Student: What is the starting design, and how does it sit on its target?

The target is a CDC27 family protein from Campylobacter: MKVDKNSLEEKFYASNDILYSLKLAQNAYDNRRYDEAIKWALISNEIDKDSAKSWIIFAKANYKKGNKQDALIALENFNSRVSNPEVIATIKQMKNGDLR

The starting design is a 78-residue minibinder: SEEEAVEEIIEEVVEEAKEKKEEKGPGADPSKIALLAVVRLFERLEELDEKEPGAIDSKDLLEYYREVREGVDEVLNQ

This is the structural model for those sequences.
């Protein structure tokens, strides 16, 4: 069953739970709505500034929009504070041109 | 200009956060006020982009987010 983004938005506004904003960010990214993915990733970062997942989505969406340096800078700054294997792998994918 | 419109949006969002802090008084939740300001920022930017397509460049969204956060932090520390 396809994820209902309107239901996720309603749940987010009712609770301010990062679970919903991360799902919204991922859904937007998967559907190539990169500006929306950046929005929900930044909202998620406001809720948890150490969320690797939200920074990964933020950086990947920026990369897909052509903002490749900003994407790398964001992940390298995060990685300098919190070492995370998914962040490291994403940085490598960006540098290799493998980013999904 | 679009820059002036975005600056006005940021100022209005920060002023709304200040009003909310004053309504709540000593029981204000700074994290909640900041989150609502960030959400409000994106609502206003989307409205602007609907009226003036292309006014908002996605590369600037992190900067606008940081500007709102700086303004809200100043309000919450006063």
């Amino acid at each position: 069953m396809k994820v209902d983004k309107n239901s996720l938005e309603e749940k987010f506004y009712a609770s301010n739970d990062i679970l919903y904003s991360l799902k919204l960010a991922q859904n937007a990214y998967d559907n190539r709505r990169y500006d929306e993915a950046i929005k929900w990733a930044l909202i998620s970062n406001e809720i948890d500034k150490d969320s690797a997942k939200s920074w990964i989505i933020f950086a990947k969406a920026n990369y897909k929009k052509g903002n490749k340096q900003d994407a790398l800078i964001a992940l390298e700054n995060f990685n300098s504070r919190v070492s995370n294997p998914e962040v490291i792998a994403t940085i490598k994918q960006m540098k290799n041109g493998d980013l999904r | 200009s679009e820059e002036e419109a975005v600056e006005e949006i940021i100022e209005e969002v920060v002023e709304e956060a200040k009003e909310k802090k004053e309504e709540k008084g000593p029981g204000a939740d700074p994290s909640k006020i900041a989150l609502l300001a960030v959400v409000r920022l994106f609502e206003r930017l989307e409205e602007l982009d609907e009226k003036e397509p292309g006014a908002i460049d996605s590369k600037d969204l992190l900067e606008y987010y940081r500007e709102v956060r700086e303004g809200v932090d100043e309000v919450l520390n006063q």

Tutor: All structures and binding verdicts here come from computation, with nothing measured. The binder docks through its second and third helices. On helix 2, L35, V38, V39 and F42 cover a target patch that includes Y13, L42, I43 and I47, while binder E46 forms a salt bridge with target K39. On helix 3, L61, L62 and Y65 rest against target I38, F58 and L42, respectively, and R69 pairs with target E46. Each candidate is compared with the parent sequence, meaning the best design so far.

Student: Take L35M/R69K. Binder L35 lies against target N16, E46 and I47, and R69 makes that salt bridge.

Tutor: The modelled interface deteriorates sharply, leaving no reliable docking. Both changes are conservative, so leucine's branched shape or arginine's broad charged tip may matter, but their effects cannot be separated.

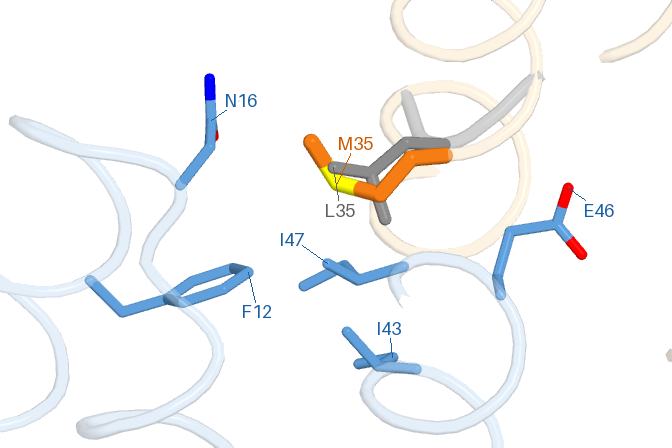
Binder L35M near target N16, E46 and I47, with the old side chain gray, the new one orange and target residues blue. In every panel, a dashed line is a polar contact in that particular model; only those that persist from model to model count as bonds in the text.

Student: What about D49E/D60Y? Neither binder aspartate keeps contact with the target.

Tutor: This candidate outperforms in silico and becomes the parent sequence. The new residues also stay clear of the target, so contacts do not explain the gain.

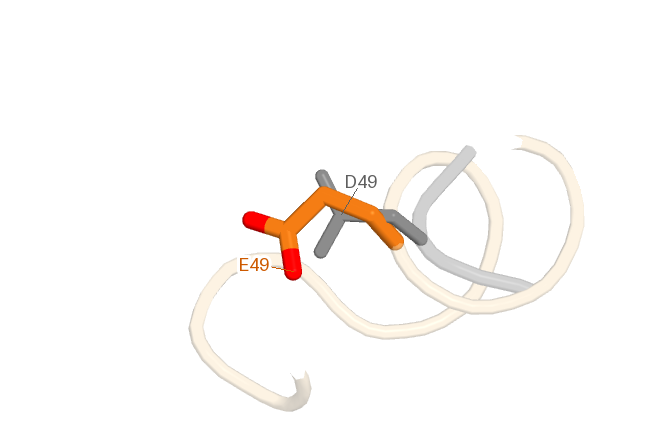
Binder D49E, with no target residue near enough to draw.

Student: E46K/R69F replaces the binder's partners for target K39 and E46.

Tutor: It is predicted to impair binding severely, and no dependable complex emerges. Lysine would face another positive charge, while phenylalanine cannot form a salt bridge, so both ionic pairings are presumably lost.

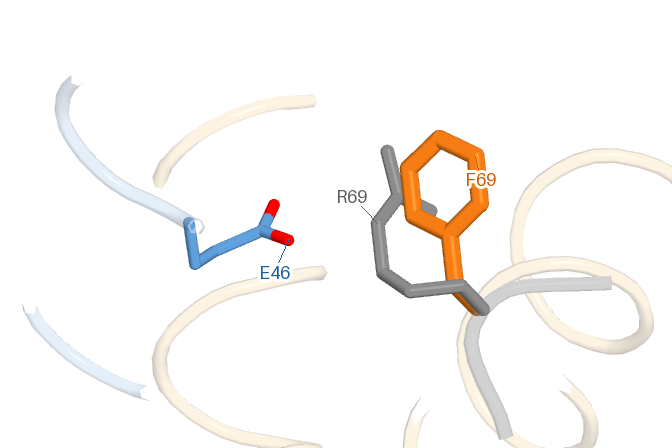
Binder R69F laid onto the parent's pose, beside target E46.

Student: How does L35F/K59M/L61M/R69Q fare? Alongside positions 35 and 69, it alters binder K59, against target N67, and L61, against target I38.

Tutor: It underperforms badly in silico, without a trustworthy pose. Crowding at 35 and lost positive charges are plausible causes, though four simultaneous changes obscure the source.

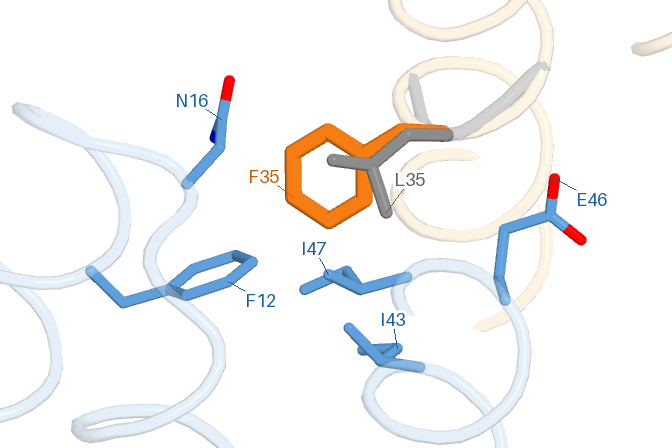
Binder L35F laid onto the parent's pose, near target N16, E46 and I47.

Student: Consider A34D/V38L/F42W/E43N. Binder A34 and E43 graze target E46 and Y13. V38 meets target I43 and E46, and F42 covers target K39, L42 and I43.

Tutor: The modelled interface deteriorates so far that docking becomes uncertain. Two enlarged central side chains may hold the helices apart, and the added aspartate could repel target E46.

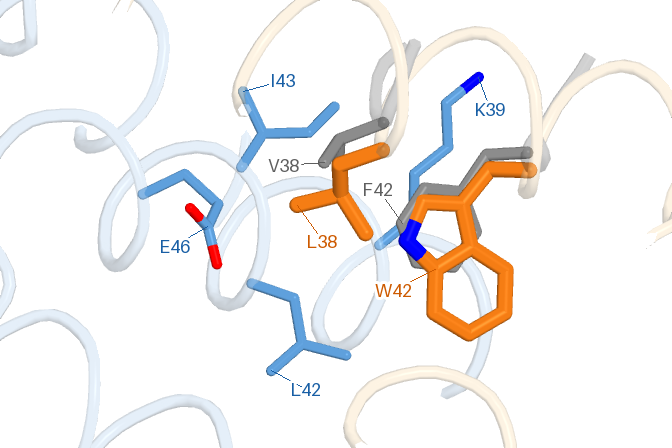
Binder F42W and V38L near target K39, L42, I43 and E46.

Student: F42L/L62R shrinks that same phenylalanine and replaces the binder leucine resting on target F58.

Tutor: A large loss of binding is predicted, with no credible placement. Leucine may underfill the central patch, and arginine would bring a charge onto a hydrophobic surface.

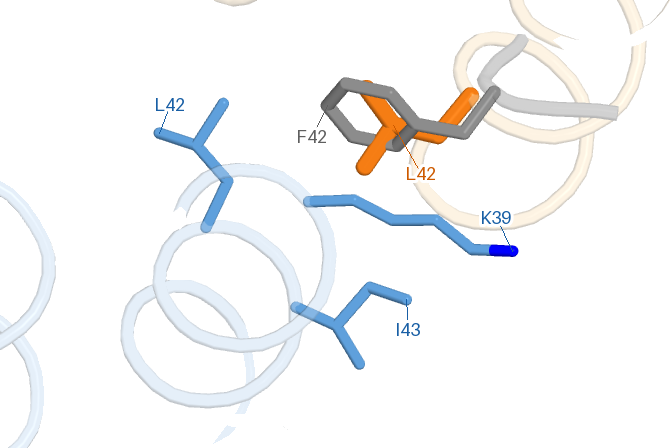
Binder F42L near target K39, L42 and I43.

Student: And L35F/R69N, at the two binder positions flanking target E46?

Tutor: This pair falls far below the parent sequence in silico, again without a convincing pose. The ring may fit poorly where leucine sat, and asparagine cannot keep the salt bridge.

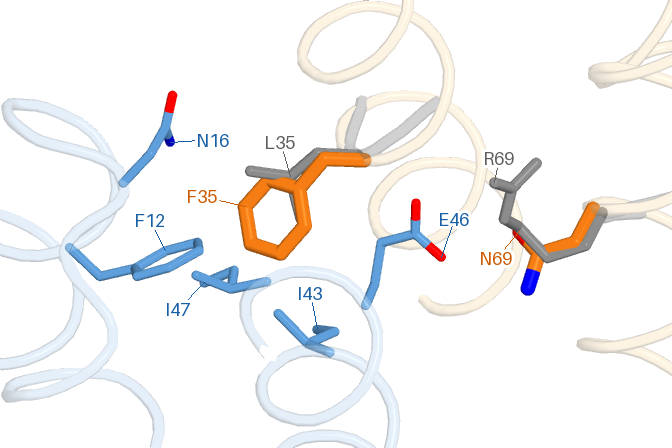
Binder L35F and R69N laid onto the parent's pose, with target N16, E46 and I47.

Student: What happens with F42M/Y65F? Both binder residues touch target L42, and Y65 also hydrogen-bonds to target N45 and E46.

Tutor: The modelled interface deteriorates drastically, and the binder finds no clear seat. The pair trades a flat ring for a flexible chain at 42 and removes a hydroxyl at 65. Either could contribute.

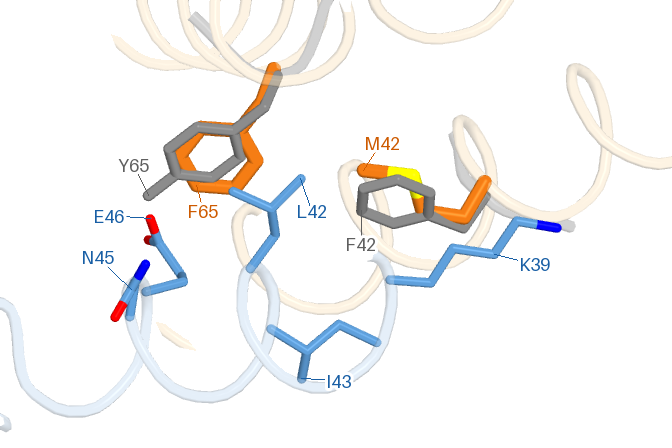
Binder F42M and Y65F near target L42, I43, N45 and E46.

Student: In K24E/V39I, binder K24 has no lasting target contact, while V39 touches target Y13 and I43.

Tutor: These changes are predicted to improve binding and are carried forward. Binder I39 lies against target F12 and Y13, and binder K32 gains a hydrogen bond to target N16. Isoleucine's extra carbon may help it reach the aromatic pair, although E24, still away from the target, could contribute indirectly.

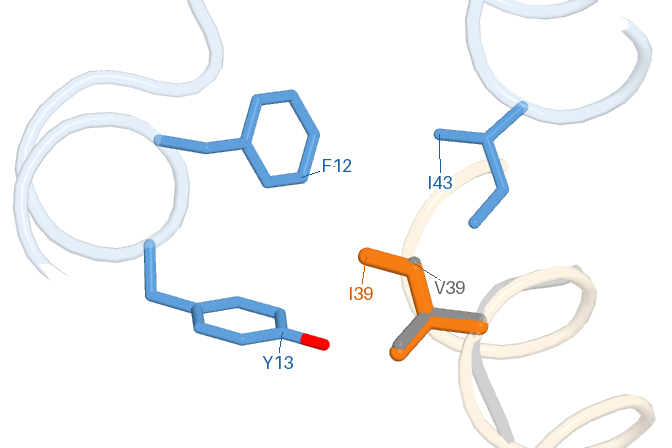
Binder V39I near target F12, Y13 and I43.

Student: How about K59R/Y65F? Binder K59 leans on target N67, and Y65 provides both packing and those hydrogen bonds.

Tutor: It performs about equally in silico, so the parent sequence stays. Binder R59 still touches target N67, and F65 keeps its packing on target L42 and E46, while binder R69 gains a hydrogen bond to target N45. The hydroxyl appears dispensable here, which casts suspicion on F42M in the earlier pair.

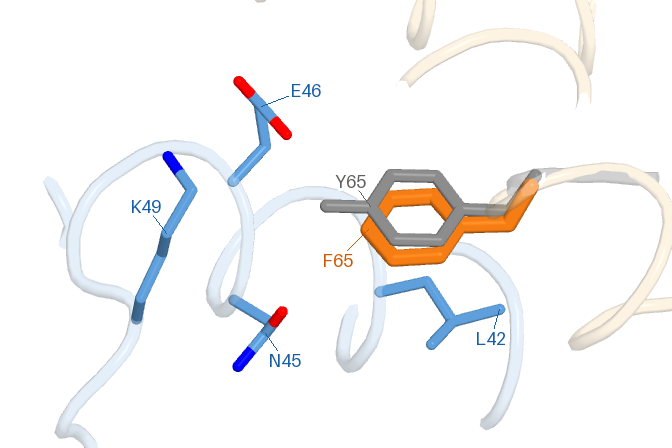
Binder Y65F near target L42, N45, E46 and K49.

Student: A34V/L35Y enlarges the binder alanine grazing target E46 and the leucine against target N16, E46 and I47.

Tutor: The candidate underperforms heavily in silico. Both positions keep their neighbours, but binder K32, K59 and L62 lose contact with target N16, N67 and W55, respectively. The extra bulk may shift the whole binder.

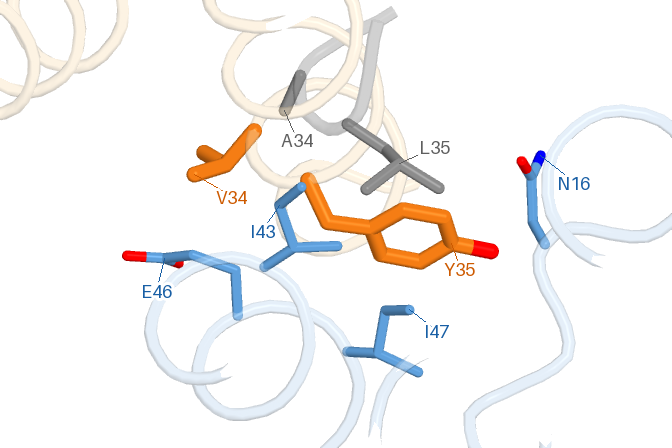
Binder L35Y and A34V near target N16, I43, E46 and I47.

Student: A34P/S58I changes that alanine again, along with the binder serine touching target K65.

Tutor: Predicted binding is greatly impaired. Binder I58 spreads over target Y34, D35, I38 and K65, yet binder K59 leaves target N67. More contact need not mean a better fit: proline may distort helix 2, and isoleucine may suit the charged neighbours poorly.

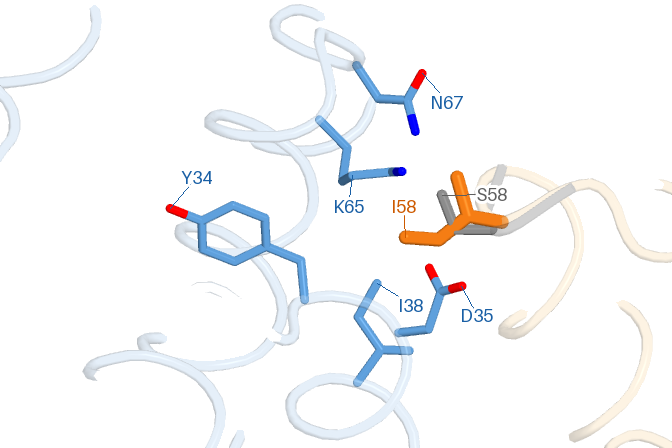
Binder S58I near target Y34, D35, I38 and K65.

Student: What of L35M/I39M/L61V/R69K? Binder L35 and I39 cover the region around target N16 and Y13, L61 meets target I38, and R69 pairs with target E46.

Tutor: The modelled interface deteriorates markedly. Both methionines reach target F12, but binder V61 only brushes target I38 and L42. Binder K69 loses the salt bridge while remaining near positive target K49, and binder F42 leaves target I43. Several losses probably add up.

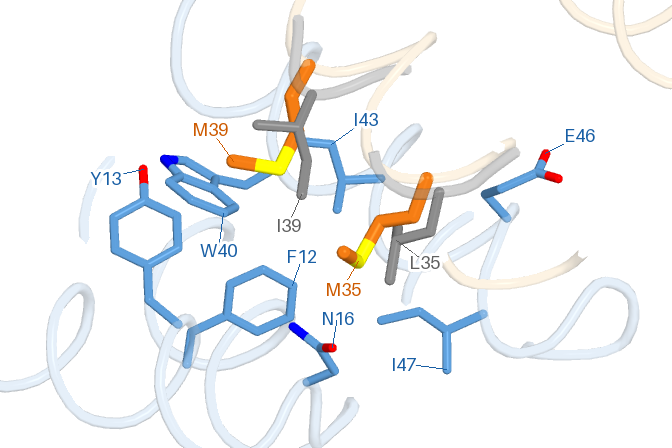
Binder L35M and I39M near target F12, Y13, N16, I43 and I47.

Student: In E3Q/K51E/I56V/L61Y, the only binder residue with a steady contact is L61, on target I38.

Tutor: The modelled interface improves, making this the parent sequence. Binder Y61 spans target I38 and K39, S58 rests against target D35, and K59 gains a salt bridge with target D70. A ring can cover both isoleucine and lysine's hydrocarbon stem, which may help, though the other three changes could share the credit.

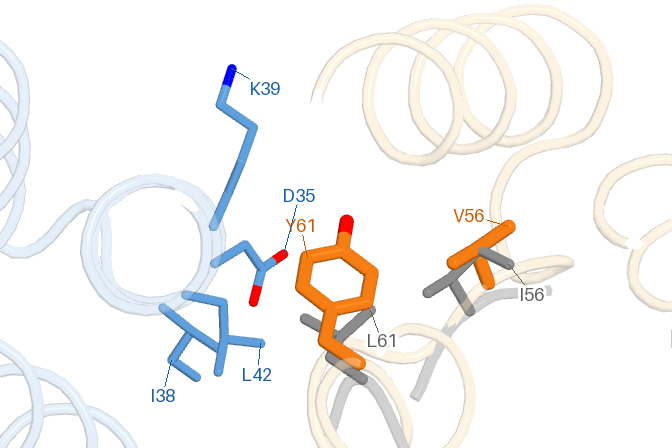
Binder L61Y and I56V, with target D35, I38, K39 and L42.

Student: And V38I/I39E? Binder V38 touches target I43 and E46, while I39 now touches target F12, Y13 and I43.

Tutor: Predicted binding is essentially unchanged, and neither change is kept. Binder I38 retains the valine's contacts. E39 gives up target I43 but stays against the aromatic pair and hydrogen-bonds to target N16, which may compensate.

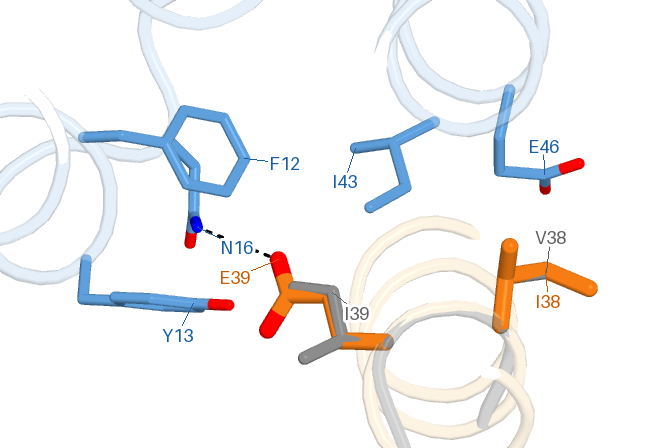
Binder I39E and V38I near target F12, Y13, N16 and I43.

Student: K59R/R69S alters the binder's salt-bridge partners for target D70 and E46.

Tutor: It roughly ties in silico, so the parent sequence stands. Binder R59 preserves its bridge, S69 hydrogen-bonds to target E46, and binder Y65 adds a bond to that glutamate's backbone. Serine also removes a positive charge near target K49, perhaps offsetting the lost bridge. Arginine at 69 therefore seems replaceable in this setting.

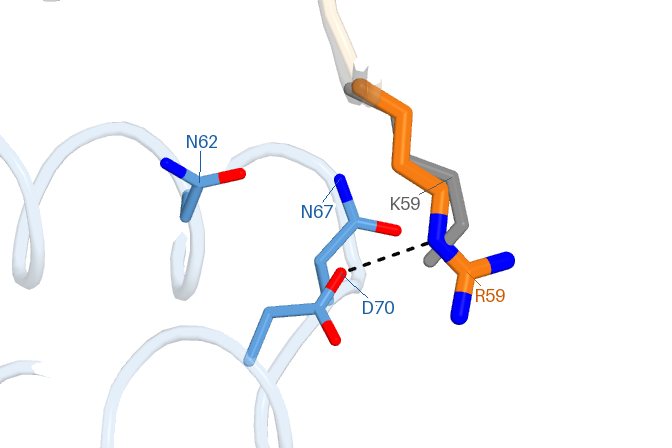
Binder K59R near target N62, N67 and D70.

Student: K32E/L35D/K59R/R69I revisits both bridges, plus binder K32, grazing target N16, and L35, against target N16, E46 and I47.

Tutor: It is predicted to impair binding substantially. Binder E32 loses contact, both bridges disappear, and D35 on the binder brings its negative charge close to target E46. That repulsion, replacing hydrophobic packing, is a likely contributor.

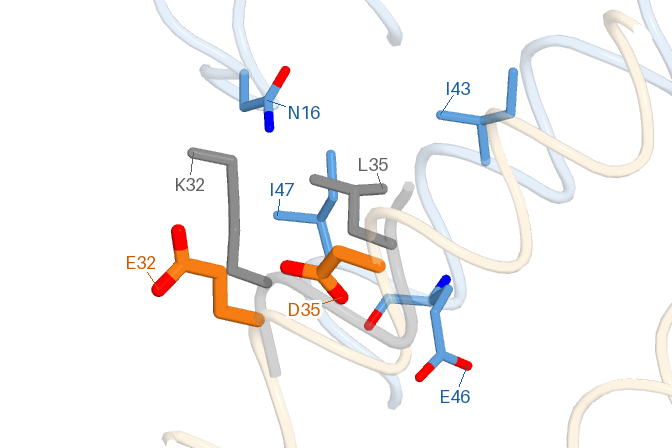
Binder L35D and K32E near target N16, I43, E46 and I47.

Student: What about E46R/K59I/Y61D/R69N? Binder E46, K59 and R69 pair with target K39, D70 and E46, while Y61 covers target I38 and K39.

Tutor: The modelled interface deteriorates severely, with no reliable arrangement left. The changes remove the partners for all three bridges, strip away a ring and aim arginine at target K39, so several causes are plausible.

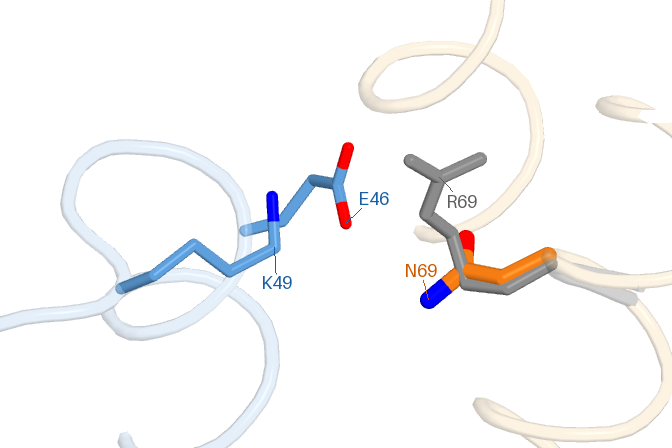
Binder R69N laid onto the parent's pose, near target E46 and K49.

Student: Which design comes out best overall?

Tutor: The one combining D49E/D60Y, K24E/V39I and E3Q/K51E/I56V/L61Y. It far outperforms the start in silico, with a confidently predicted interface.

Its sequence is: SEQEAVEEIIEEVVEEAKEKKEEEGPGADPSKIALLAVIRLFERLEELEEEEPGAVDSKYYLEYYREVREGVDEVLNQ

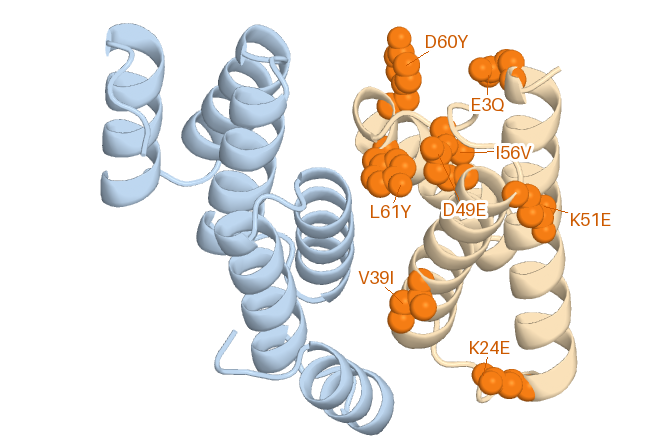
The final complex, with the target pale blue, the binder pale orange and side chains differing from the start as orange spheres.

Student: So what does this target want from a binder?

Tutor: The predictions favor close hydrophobic packing along two helices. On the binder, that means leucine at 35 against target I47, valine or isoleucine at 38, phenylalanine at 42 over target L42 and I43, and leucine at 62 against target W55 and F58. Tyrosine suits 61, either tyrosine or phenylalanine serves at 65, and 39 accepts isoleucine or, alongside V38I, glutamate.

Around this core, they favor binder glutamate at 46 for target K39, lysine or arginine at 59 for target D70, and serine at 58. Binder position 69 works with arginine or, alongside K59R, serine facing target E46.

They disfavor replacing binder L35 or F42, putting proline in helix 2, adding charge against target F58, or placing like charges opposite target K39 and E46. Because every candidate combines changes, these preferences remain inferences from groups of changes.